# Editing a nanobody against a UBP-type domain

Aromatic rings and charged side chains sit close together at this site on a UBP-type domain-containing protein from the Terrabacteria group. A binder has to cover greasy surface while accommodating acids and bases that would otherwise be surrounded by water. Nothing here was measured: every structure and outcome came from a prediction model.

Target sequence: MRYDATVIDPTVPPSGTGCVECDEVGGWWLHLRRCASCGHIGCCDNSPAQHATAHAAVTGHPVIRSFEPGEDWFWDYRTDSFMHGPPLAPPLHHPLDQPVPGPRGRVPADWRSRLNP

Starting nanobody: QVQLQESGGGLVQAGDSLRLSCAASGRTSRINAMGWFRQAPGKEREFVAGISRNGDITHYADFVKGRFTISRDNVKNTVYLQMNSLKPEDTAVYYCAALEGRDFTLDGSFYSYWGQGTQVTVSS

Folding the sequences together gives this model.
């Protein structure tokens, strides 16, 4: 199996089912991304806080995978492009019964107006 | 800033093939992916297939079941949908859409630009 092992570690499981930083500060997310190096789960760029991109900037980990059901694409911040990657350690997505946007109880009623473009 | 023009729709019989084309023009340098959606009368618009800018990543809806193939010609800035083994259930208006963001999603609300649509009608 071919992949760049300097930036992708397929053995590392995801940190949890929600955005790490959102859970710490009581925020909410639209979609979730998984750092392919360390398993950090962060909220996507359309989410208010954009924690996945902030994580990449702070750590230098340049590759994320979607953590949404039915999606297996990766994004490479170095090339600004979608890419293929290897199967990662399970789970590959957040629970199917987890709401989108999430988590339960923190999503404002007008969330659609609060998304980043 | 981006215009999408579909072509290639028409009336065909079950089992026939069609190839849809979507030509993109304007400021296309920020488009990260393009895709096809369809909408049948009385139904919600649904994702059909998507392709990344460099062509490396393709996605297909489950109902495609290997019958459709998405491809692109970067010289012509055109995306194609080859539709084989067409069924009456494939009858719909097919829309080309372009994505600027990093969310290669099945949800059409994240696609910034849309074509006018091309009708595909498959008679039994």
């Amino acid at each position: 199996m071919r992949y760049d092992a300097t930036v992708i570690d397929p053995t590392v499981p995801p940190s949890g089912t929600g955005c790490v930083e959102c859970d710490e500060v009581g925020g909410w997310w639209l979609h979730l991304r998984r750092c392919a190096s360390c398993g950090h789960i962060g909220c996507c760029d359309n989410s208010p806080a954009q924690h996945a991109t902030a994580h990449a900037a702070v750590t230098g980990h340049p590759v994320i995978r979607s953590f949404e059901p039915g999606e297996d694409w990766f994004w490479d911040y170095r090339t600004d492009s979608f890419m293929h990657g290897p199967p990662l350690a399970p789970p590959l997505h957040h629970p199917l019964d987890q709401p989108v946007p999430g988590p339960r109880g923190r999503v404002p009623a007008d969330w659609r107006s609060r998304l980043n473009p | 800033q981006v215009q999408l023009q579909e072509s290639g729709g028409g009336l065909v019989q079950a089992g026939d093939s069609l190839r849809l084309s979507c030509a993109a023009s304007g400021r296309t340098s920020r488009i990260n992916a393009m895709g096809w959606f369809r909408q049948a009368p009385g139904k919600e618009r649904e994702f059909v297939a998507g392709i990344s800018r460099n062509g490396d990543i393709t996605h297909y809806a489950d109902f495609v079941k290997g019958r459709f193939t998405i491809s692109r010609d970067n010289v012509k800035n055109t995306v194609y949908l080859q539709m084989n083994s067409l069924k009456p259930e494939d009858t719909a208006v097919y829309y080309c859409a372009a994505l600027e963001g990093r969310d290669f999603t099945l949800d059409g609300s994240f696609y910034s630009y849309w074509g006018q649509g091309t009708q595909v009608t498959v008679s039994s």

Residues are numbered sequentially along each chain, without an antibody numbering scheme. Each mutant was made from, and compared with, the best design so far, called the working design.

## R102W, D103W and F110N

For binding to the target, R102W, D103W and F110N together were predicted to be very harmful. In the binder's CDR3, Arg102 had formed salt bridges with target Asp45 and Asp80, Asp103 had paired with target Arg33, and Phe110 had rested against target Leu30, His31 and Asn46. With those charges and the phenyl ring gone, the mutant had no reliable placement, and no single edit could be blamed.

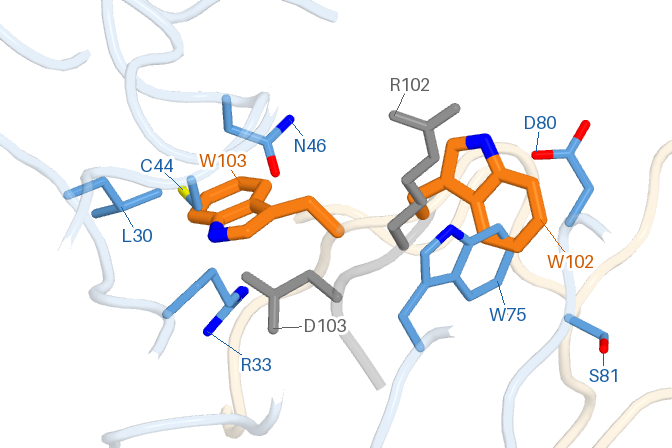
R102W and D103W overlaid on the earlier pose near target Arg33, Trp75 and Asp80, with old side chains gray, new ones orange and target residues blue. Only one of the repeated predictions is pictured each time, with dashes for its possible hydrogen bonds; the discussion ignores those that don't recur across predictions.

## F104H

The predicted outcome of F104H was a large loss of binding. Phe104 in CDR3 had lain against target Trp73 and Phe82, while its backbone hydrogen-bonded to Trp73. The histidine mutant could not be positioned with confidence, which suggested that a smaller, more polar ring suited this hydrophobic patch poorly.

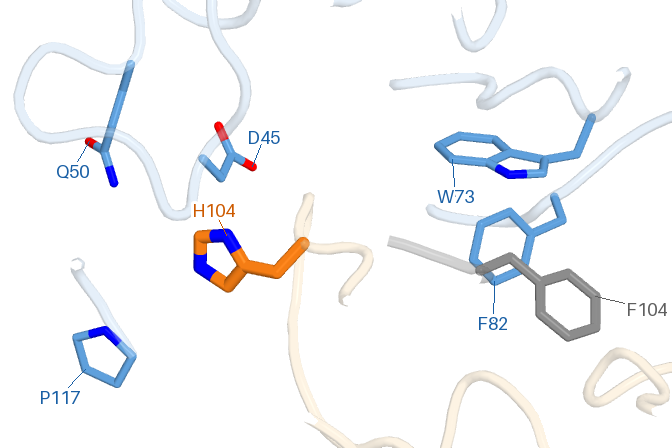
F104H overlaid on the earlier pose, with target Trp73 and Phe82.

## L99H

Applied to the working design, L99H disfavored binding in the prediction. Leu99 in CDR3 had touched target Phe82, whereas histidine made no consistent contact. The binder's Arg102 also lost its hydrogen bond to target Thr53, so the polar ring may have disturbed the loop beyond its own position.

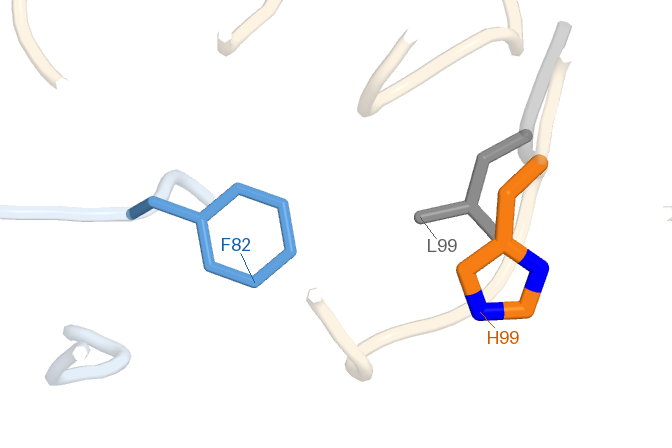
L99H beside target Phe82.

## D103K

D103K was predicted to be very harmful to binding. The binder's Asp103 had hydrogen-bonded to target His31 and formed a salt bridge with Arg33, despite lying near the like charge of Glu71. Lysine left the pose uncertain, probably because facing Arg33 with a positive charge cost more than any attraction to Glu71 could repay.

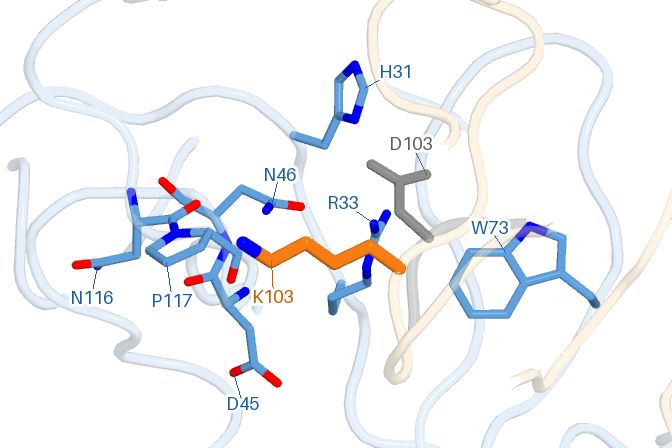
D103K overlaid on the earlier pose, with target His31 and Arg33.

## N32T and F104Y

The computed outcome of N32T with F104Y was a loss of binding. Asn32 in CDR1 had contacted target Trp75 and Phe82, but threonine reached only Trp75. The binder's Tyr104 kept the contacts of phenylalanine, and its Arg102 gained packing against target Asp45. Either the reduced coverage of Phe82 or the added hydroxyl could have been responsible.

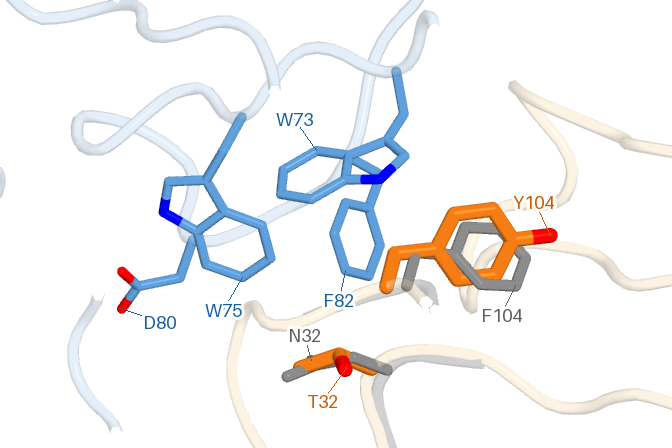
N32T and F104Y among target Trp73, Trp75 and Phe82.

## R102L and D103Y

In the working design, R102L with D103Y strongly disfavored predicted binding, and no dependable pose emerged. Leucine could in principle cover target Trp75 and Tyr77, as arginine had, but neither new residue could form a salt bridge. The paired edits left it open which lost charge mattered more.

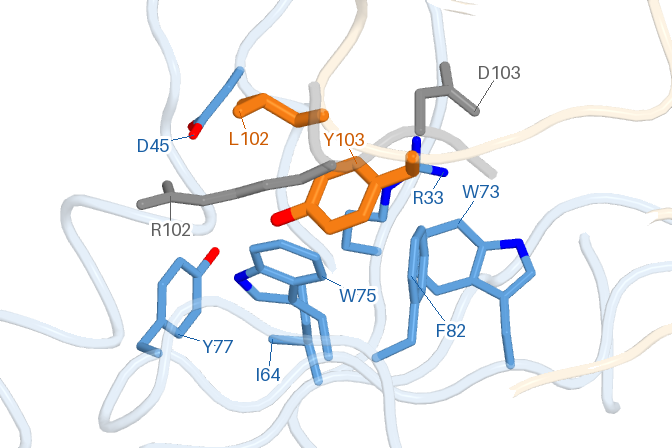
R102L and D103Y near target Arg33, Asp45, Trp75 and Tyr77.

## D103R

For binding to the target, D103R was modelled as very harmful. Like lysine, arginine put a positive charge where the binder's aspartate had paired with target Arg33, and the placement again became unreliable. The agreement between these single edits pointed to a preference for negative charge here.

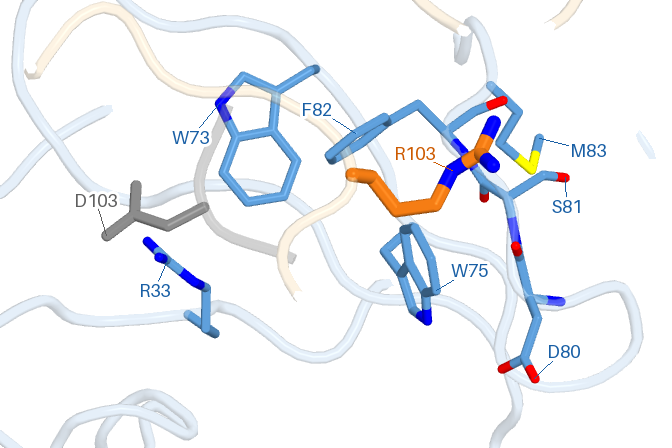
D103R overlaid on the earlier pose, with target Arg33, Trp73 and Trp75.

## D56V and R102T

The predicted outcome of D56V with R102T was a gain in binding, and this mutant became the working design. In CDR2, Val56 kept aspartate's backbone hydrogen bond to target His84 and added nonpolar contact with that residue. The binder's Thr102 gave up arginine's links to target Asp45, Asp80, Thr53 and Tyr77, but still touched Trp75 and made a backbone hydrogen bond to Arg33.

Elsewhere in the binder, Asn54 gained a hydrogen bond to the backbone of target Phe82, Arg53 lost one to the backbone of Asp80, and Ile57 and Leu99 slipped off Phe82. This comparison alone could not assign the gain to either edit.

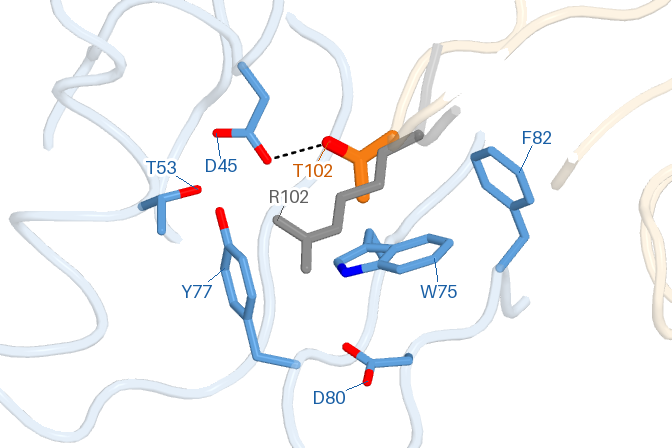
R102T near target Asp45, Thr53, Trp75, Tyr77 and Asp80.

## V56Q and F110Y

Applied to the working design, V56Q with F110Y disfavored computed binding. The binder's Gln56 retained the backbone hydrogen bond to target His84 but lost valine's packing. Its Tyr110 stayed on target Leu30 and His31 but missed Trp111, which phenylalanine had reached in the working design. Both edits added polarity and shed contact, apparently outweighing the return of binder Ile57 to target Phe82.

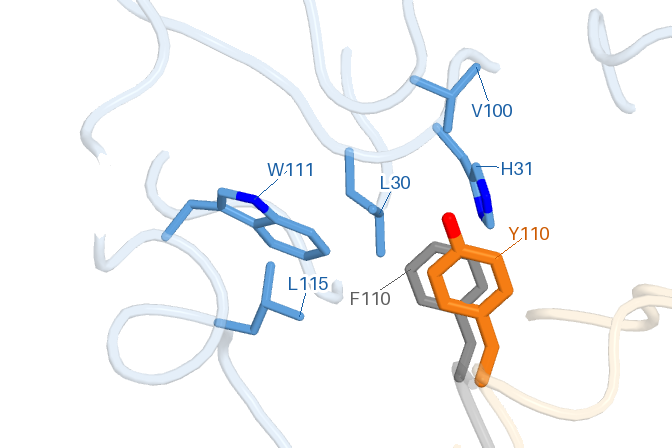
F110Y with target Leu30, His31, Trp111 and Leu115.

## I57Q

For binding, I57Q was predicted to be very harmful. Ile57 in CDR2 had nestled against target Trp73, Met83 and His84, and the glutamine mutant found no convincing pose. An amide was probably a poor substitute for branched hydrocarbon on this largely nonpolar surface.

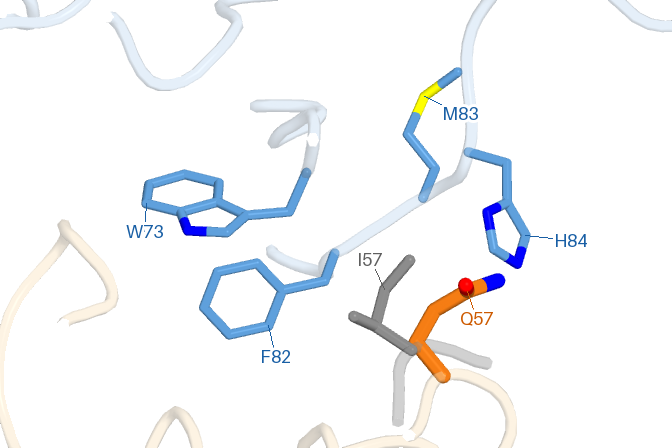
I57Q overlaid on the earlier pose, with target Trp73, Phe82, Met83 and His84.

## D103T and F104I

The modelled outcome of D103T with F104I was a large loss of binding, with no trustworthy placement. Threonine removed the charge that had paired with target Arg33, and isoleucine removed the ring that had met target Trp73 and Phe82. Either change might have been enough.

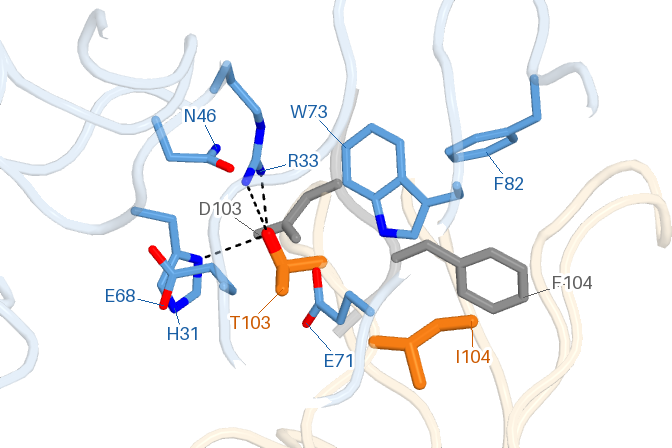
D103T and F104I near target His31, Arg33, Trp73 and Phe82.

## V56L

Introduced into the working design, V56L disfavored predicted binding. Leucine kept the backbone hydrogen bond to target His84 but no longer packed against it. Hydrophobicity alone therefore seemed insufficient, and valine's compact shape, branched close to the backbone, probably fitted better.

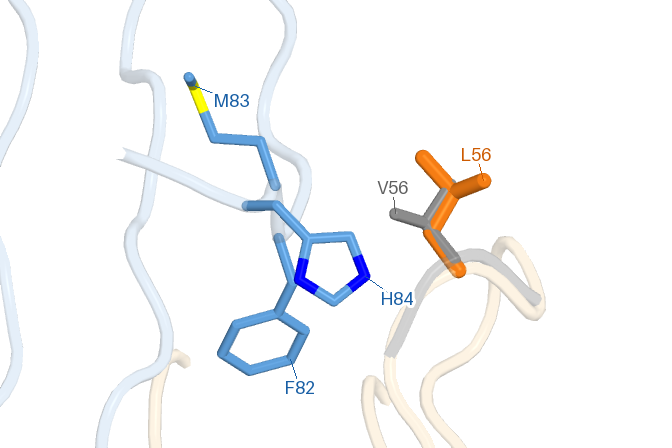
V56L beside target Phe82, Met83 and His84.

## A33V, D107E and S109E

For binding to the target, A33V, D107E and S109E together were predicted to be beneficial, and all were carried into the working design. In CDR1, Ala33 had only grazed target Phe82, whereas the larger valine settled against it. In CDR3, neither Asp107 nor Ser109 had held a steady contact; Glu107 now brushed target His31, and Glu109 formed a salt bridge with target Arg112.

The binder's Asn32 lost contact with target Phe82, and its Asp103 lost the hydrogen bond to target His31. The new packing and charge pair plausibly outweighed those losses, although the edits were never separated.

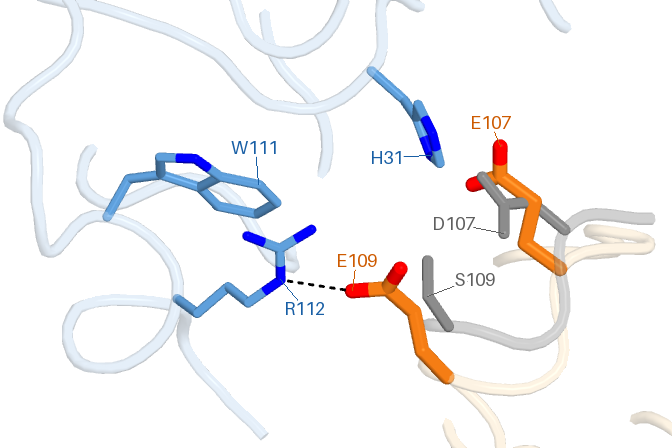
D107E and S109E with target His31, Trp111 and Arg112.

## V56F and D103T

The predicted outcome of V56F with D103T was a large loss of binding. The binder's Phe56 kept the backbone hydrogen bond but lost the packing on target Met83 and His84 that valine had by then established. Its Thr103 offered target Arg33 a hydrogen bond in place of a salt bridge, and neighboring Thr102 lost its backbone bond to Arg33. Both edits may have contributed.

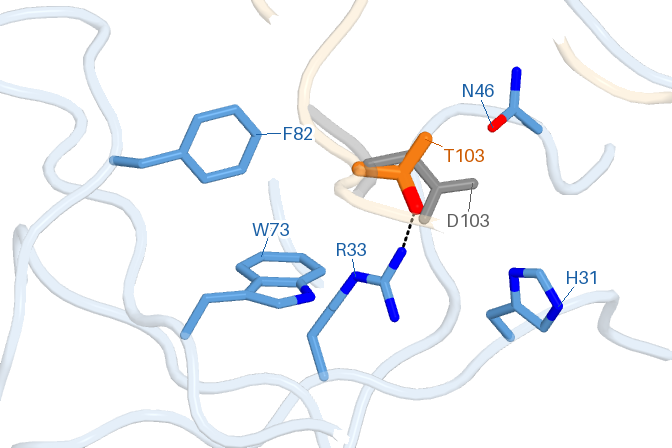
D103T near target His31, Arg33 and Asn46.

## F110G

Applied to the working design, F110G disfavored binding in the model. The binder's Phe110 had leaned on target Leu30, while glycine, with no side chain, made no lasting contact. The lost hydrophobic cover was a likely cause, perhaps along with added loop flexibility.

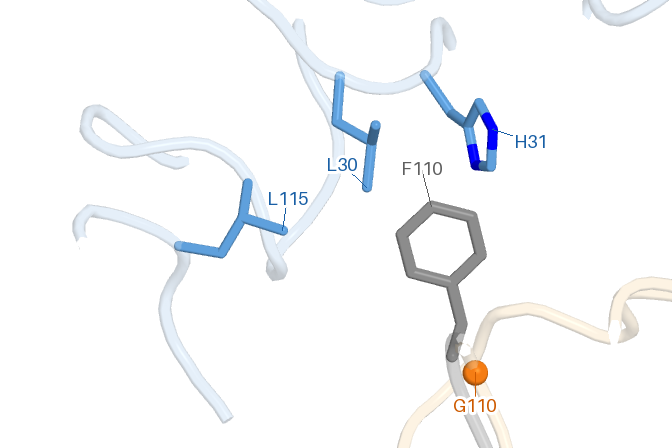
F110G near target Leu30, His31 and Leu115.

## S52I

For binding, S52I was computed to be very harmful. Ser52 in CDR2 had sat against target Phe82, and isoleucine left the complex without a well-defined pose. Although a greasy side chain might seem suited to a phenyl ring, there was probably too little room for one this large.

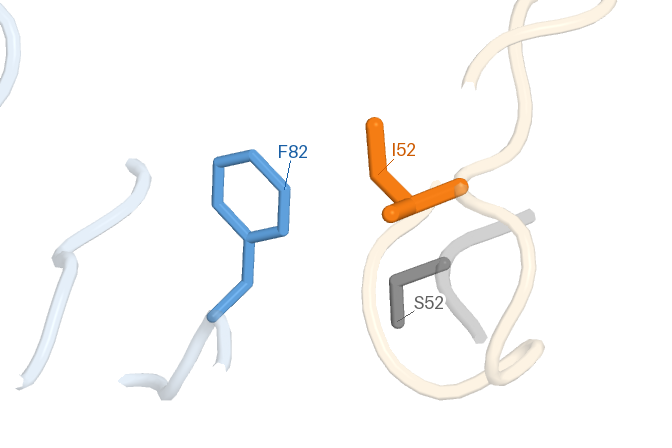
S52I overlaid on the earlier pose beside target Phe82.

## T102R

The predicted outcome of T102R was a gain in binding, and the edit was kept. The restored arginine gave up threonine's backbone bond to target Arg33, but formed a salt bridge with Asp45 and lay against Tyr77 as well as Trp75. The binder's Glu107 also gained a hydrogen bond to target His31.

Arginine's long, positively charged side chain suited an acid flanked by aromatic rings. In hindsight, D56V probably drove the earlier gain that accompanied R102T, though the surrounding sequence had since changed.

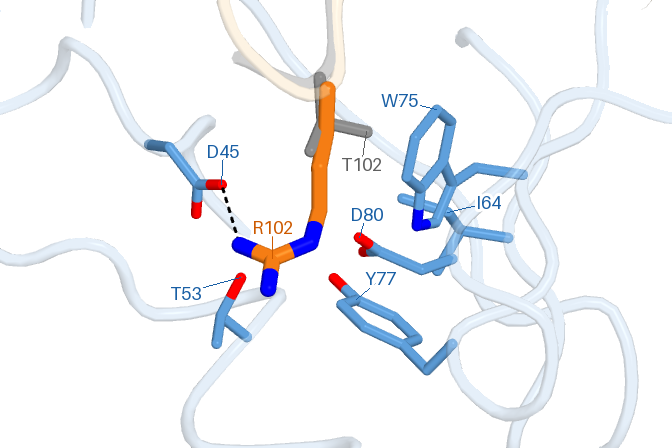
T102R among target Asp45, Trp75, Tyr77 and Asp80.

## The resulting design

The best design overall differed from the start by A33V, D56V, D107E and S109E. It was predicted to bind far better, with a confidently modelled interface.

Final nanobody: QVQLQESGGGLVQAGDSLRLSCAASGRTSRINVMGWFRQAPGKEREFVAGISRNGVITHYADFVKGRFTISRDNVKNTVYLQMNSLKPEDTAVYYCAALEGRDFTLEGEFYSYWGQGTQVTVSS

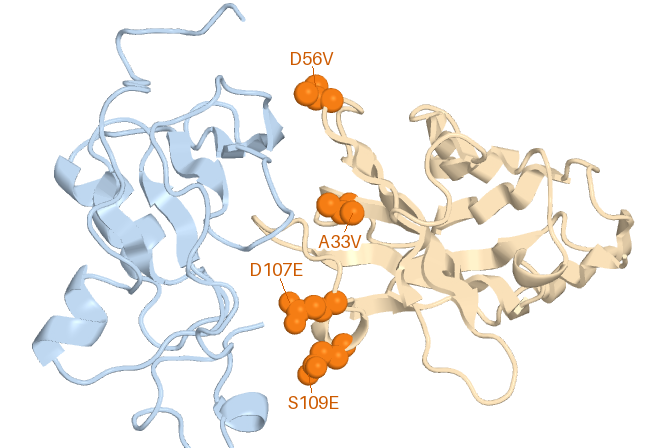
The whole final complex, with the target pale blue, the binder pale orange and side chains that differ from the start shown as orange spheres.

## What this target wants from a binder

The predictions favored close nonpolar cover of target Trp73, Phe82, Met83 and His84. On the binder, that meant phenylalanine at 104, isoleucine at 57, compact valine at 56 and small serine at 52. Binder Phe110 covered a separate patch around target Leu30 and Trp111.

They also favored matched charges, with binder Asp103 facing target Arg33 and binder Arg102 reaching target Asp45 while resting on Trp75 and Tyr77. Binder Val33 against target Phe82, Glu107 at target His31 and Glu109 at target Arg112 were supported only as a group.

The changes to avoid, according to the predictions, were positive charge at binder position 103, polar replacements at 57, 99 or 104, extra bulk at 52 or 56, and removal of the ring at 110.